Q: How does a binder grip a site where greasy side chains lie among charged ones, spread over strands and an adjoining loop? The target is a bacterial DUF7718 domain-containing protein.

Target sequence: MPNKFRRHKKRFRLPRDFILPVKQSKLIEETDKLTRHSFPLSDNERITYVYSRNKRNKITEIISVIYDLFIQGEWVTVIYYDSAHGSLHRHETISFEDRRDITTEENVKKKGTRERWLTWAIKDIQKRSSYYKKLFLKRSNTRIDKLN

Starting minibinder sequence: RSLAQRRRDERNFRLLVRAFEALRRSGRLTEDSLRALLRRYADTVAVLRRFLNYVRARGLPIEFRLVVAAALVPQQEREAASGGGAAAAEALQ

A: It has to cover the hydrocarbon while giving partners to any polar groups it shields from water. All structures and outcomes here are computed predictions, untested by experiment.

Q: With the starting design as the incumbent, what does V73->I in helix 4 do?

A: The predicted effect is neutral. Valine rests against target L34, and isoleucine also reaches target R36, but the extra touch brings no evident benefit. V73 stays.

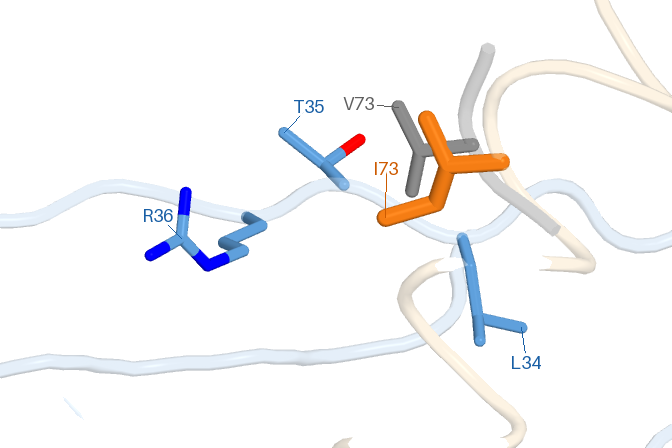
V73->I beside target L34, T35 and R36, with the old side chain gray, the new one orange and target residues blue. Dashes in these pictures mark polar contacts in a single prediction; only those that persist from model to model count as bonds in the text.

Q: What about Q76->W, further along that helix?

A: Its predicted effect is strongly negative. Glutamine lies against target K33 and L34 and hydrogen-bonds to the L34 backbone. With tryptophan, the binder cannot be placed reliably, perhaps because the bulky ring cannot reproduce that bond.

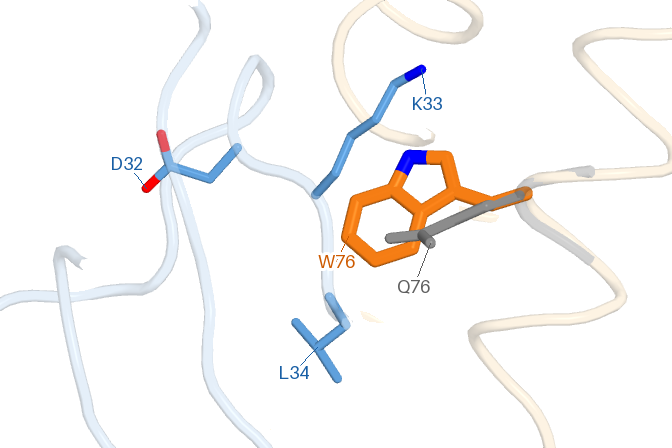
Q76->W overlaid on the incumbent's pose, with target D32, K33 and L34.

Q: Suppose N53->L in helix 3 comes with L66->W in helix 4?

A: The pair has a strongly negative predicted effect. N53 contacts target L27 and I28 and bonds to the I28 backbone, while L66 meets target I66. The variant has no dependable pose. Leucine's side chain cannot hydrogen-bond and tryptophan may crowd the strands, so either could be responsible.

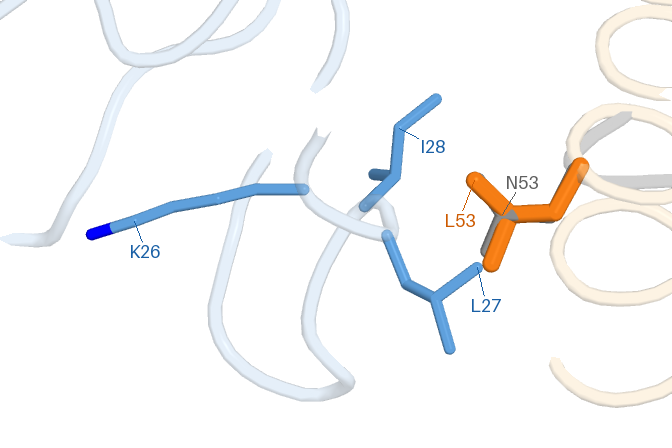
N53->L overlaid on the incumbent's pose, with target K26, L27 and I28.

Q: And I62->L with Q76->I, both in helix 4?

A: Here too the predicted effect is strongly negative. I62 sits against target S64, T77 and Y80, and Q76 bonds to the target backbone, but the variant's placement is uncertain. One mutation moves a branch and the other removes an amide, and their shares cannot be separated.

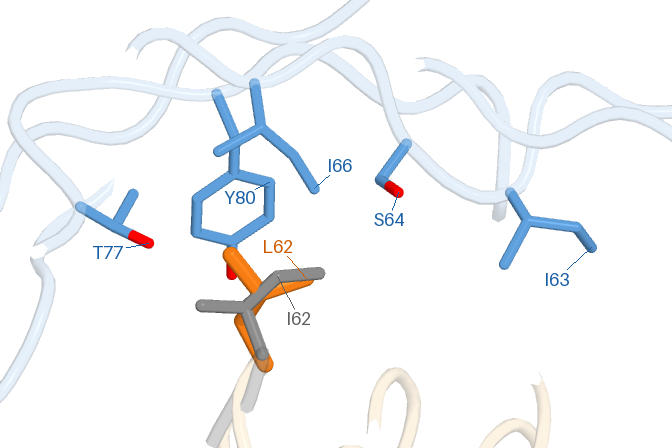
I62->L with target I63, S64, I66, T77 and Y80.

Q: How do R49->Y and A57->I fare in helix 3?

A: Their predicted effect is negative. R49 lies along target I28, E29 and E30, bonding to the backbone of both glutamates, whereas tyrosine bonds to the backbone of target D32 and L34. A57 only grazes the target, while isoleucine reaches its V22. The binder shifts and its L52 leaves target I28, so the new contacts may come at the expense of a better seating.

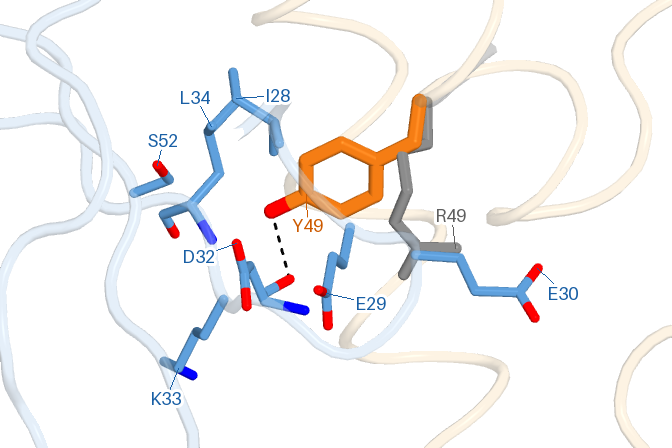
R49->Y with target I28, E29, E30, D32, K33, L34 and S52.

Q: What happens with E21->D in helix 1 and A70->D in helix 4?

A: The predicted effect is positive, and both mutations enter the incumbent. Position 21 has no lasting target contact either way. Neither does A70, but aspartate there forms a salt bridge with target R36, and binder R65 gains packing against target Y80. The charge pair is the likelier cause, though it is not tested alone.

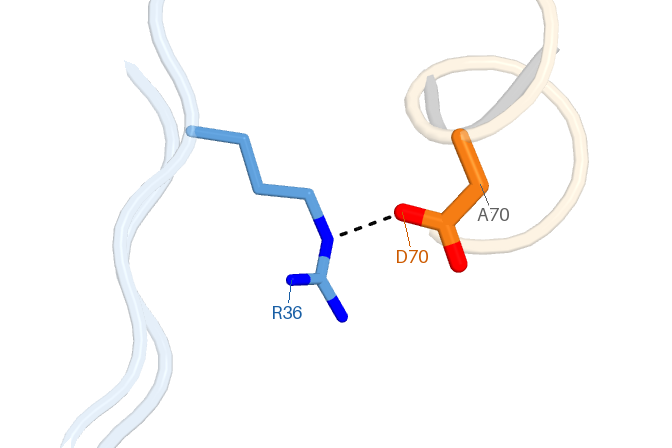
A70->D with target R36.

Q: What if helix 3 takes R49->L and R56->L?

A: That comes out neutral in the prediction, so the incumbent stands. Backbone bonds to target K26, E29 and E30 disappear, but L49 still lies along the loop and L56 touches target I63. In the shifted pose, binder R65 and Q76 gain backbone bonds to target I63 and D32 respectively, which may compensate.

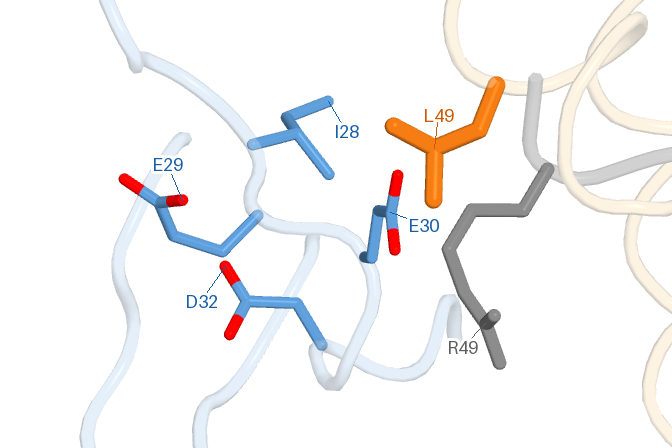
R49->L with target I28, E29, E30 and D32.

Q: How about R56->Y together with Q76->M?

A: This variant's predicted effect is negative. Tyrosine gives up arginine's bond to the target K26 backbone and bonds instead to target E61 and the A84 backbone. Methionine still touches target L34 but loses glutamine's backbone bond. That loss is a plausible cause, although tyrosine may contribute.

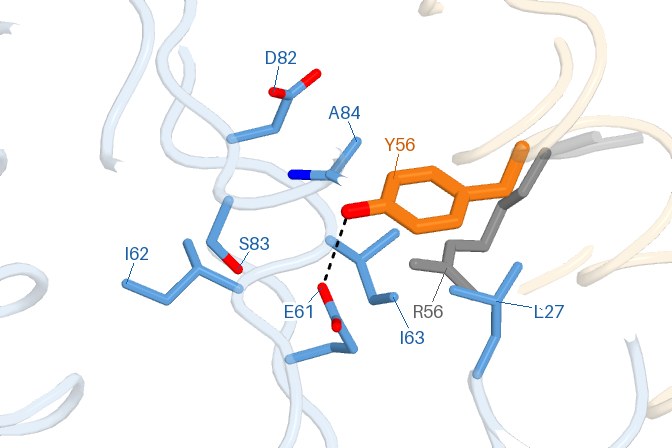
R56->Y with target L27, E61, I62, I63, D82, S83 and A84.

Q: What does R49->T do alone?

A: It has a positive predicted effect and is carried forward. Threonine keeps contact with target I28 and E30 without arginine's backbone bonds. Binder Q76 gains a bond to the target D32 backbone, while some packing by binder L52, R56 and R65 is lost. A compact side chain may seat the loop more comfortably, but the contacts do not fully explain the gain.

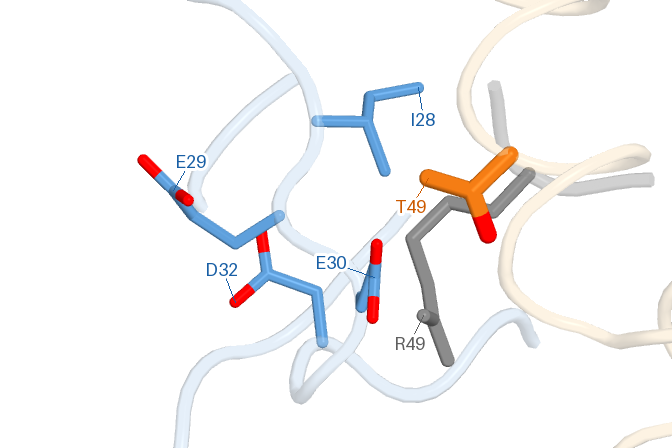
R49->T with target I28, E29, E30 and D32.

Q: And Q76->H on this incumbent?

A: The predicted effect is strongly negative. Glutamine now bonds to the backbone of target D32 and L34, whereas histidine holds no stable contact and the binder moves. Polarity alone seems insufficient, and the reach and geometry of the amide probably matter.

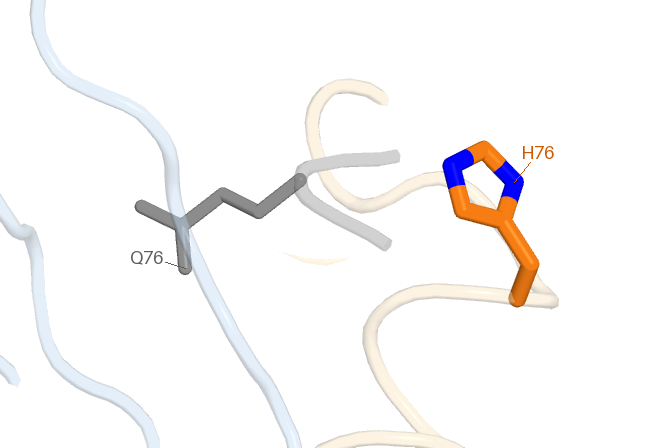
Q76->H, with the incumbent overlaid on the new pose and no target residue near enough to draw.

Q: What about R1->K, in the loop at the binder's N terminus?

A: The predicted effect is neutral, and R1 stays. Both side chains form a salt bridge with target E30, suggesting that either positive group serves.

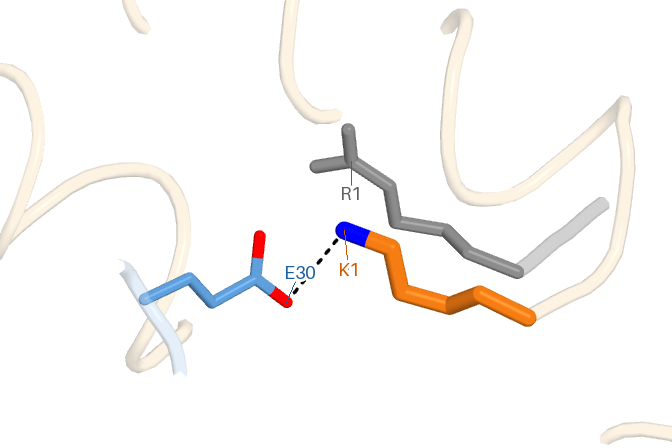
R1->K with target E30.

Q: How does N53->Y turn out?

A: A strongly negative effect is predicted. Asparagine's hold on target L27 and I28 is gone, and tyrosine merely brushes target D32 and S52. As the pose changes, binder T49, L52 and R56 also lose loop contacts. The small amide probably pins helix 3 to the target backbone in a way that neither tyrosine nor leucine can.

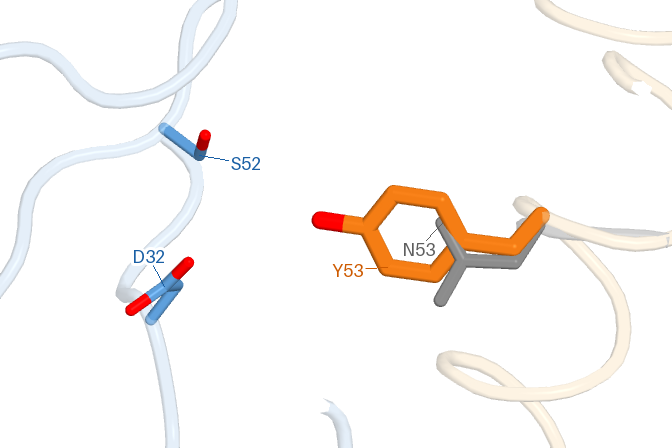
N53->Y with target D32 and S52, the incumbent overlaid on the new pose.

Q: What comes of L66->M?

A: The predicted effect is positive, so M66 joins the incumbent. Leucine touches target I66, while methionine spans target V50 and I66. Its flexible, unbranched chain seems to fit this hydrophobic patch better, even though binder R65 loses its hydrogen bond to target Y80.

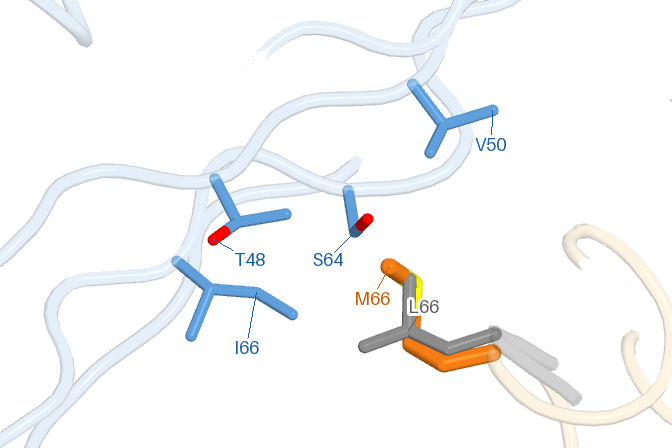
L66->M with target T48, V50, S64 and I66.

Q: And T49->D?

A: Its predicted effect is strongly negative. Threonine lies against target I28, E29 and E30, but aspartate contacts target T31 instead. Binder L52 loses its packing on target I28, and binder N53 loses its backbone bond. Repulsion from the acidic loop is a reasonable explanation.

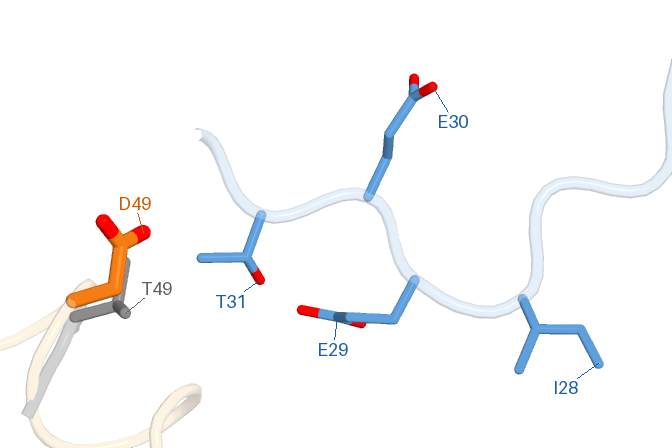
T49->D with target I28, E29, E30 and T31.

Q: What about I62->Y with D70->Q?

A: Together they have a strongly negative predicted effect. Tyrosine keeps isoleucine's contacts with target I66, T77 and Y80 and adds a hydrogen bond to T77. However, glutamine loses the salt bridge to target R36, scarcely reaching it, and the binder shifts. The missing charge, the larger ring or both could be to blame.

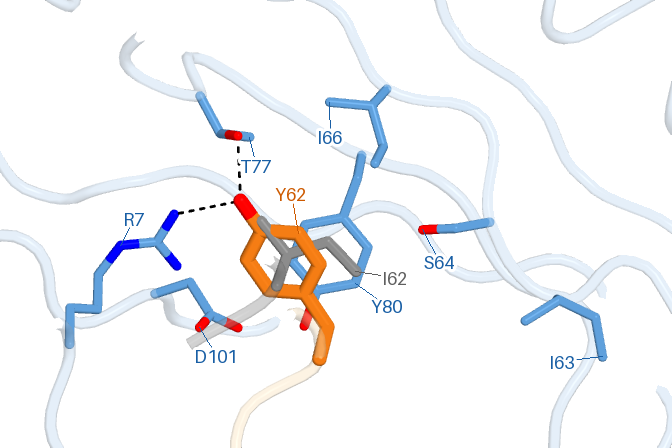
I62->Y with target R7, I63, S64, I66, T77, Y80 and D101.

Q: Which design ranks highest overall?

A: The one carrying E21->D, R49->T, L66->M and A70->D. It ranks far above the start, and its interface is predicted with confidence.

Its sequence: RSLAQRRRDERNFRLLVRAFDALRRSGRLTEDSLRALLRRYADTVAVLTRFLNYVRARGLPIEFRMVVADALVPQQEREAASGGGAAAAEALQ

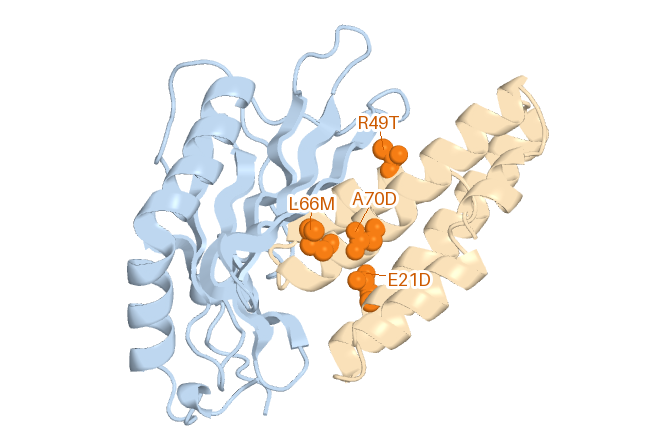
The whole final complex, with the target pale blue, the binder pale orange and side chains that differ from the start as orange spheres.

Q: So what does this target want from a binder?

A: The predictions favor amides that bond to its backbone: binder N53 to target I28, and binder Q76 to target D32 and L34. Every variant replacing either ranks lower. Beside the acidic loop, they favor small, uncharged threonine at binder position 49.

Over the strands, they favor aliphatic side chains, with binder M66 across target V50 and I66, binder I62 against target I66, T77 and Y80, and binder L72 and V73 on target L34. Binder L52 covers I28 in the target's loop.

Complementary charges complete the modelled interface. Binder D70 pairs with target R36, and binder R1, R56 and R65 pair with target E30, E61 and D82 respectively, though R1 and R56 appear replaceable.

The predictions argue against aromatic rings at binder positions 53 and 76 and a negative charge at 49. Large rings at 62 and 66 are also suspect, but that evidence comes only from paired mutations.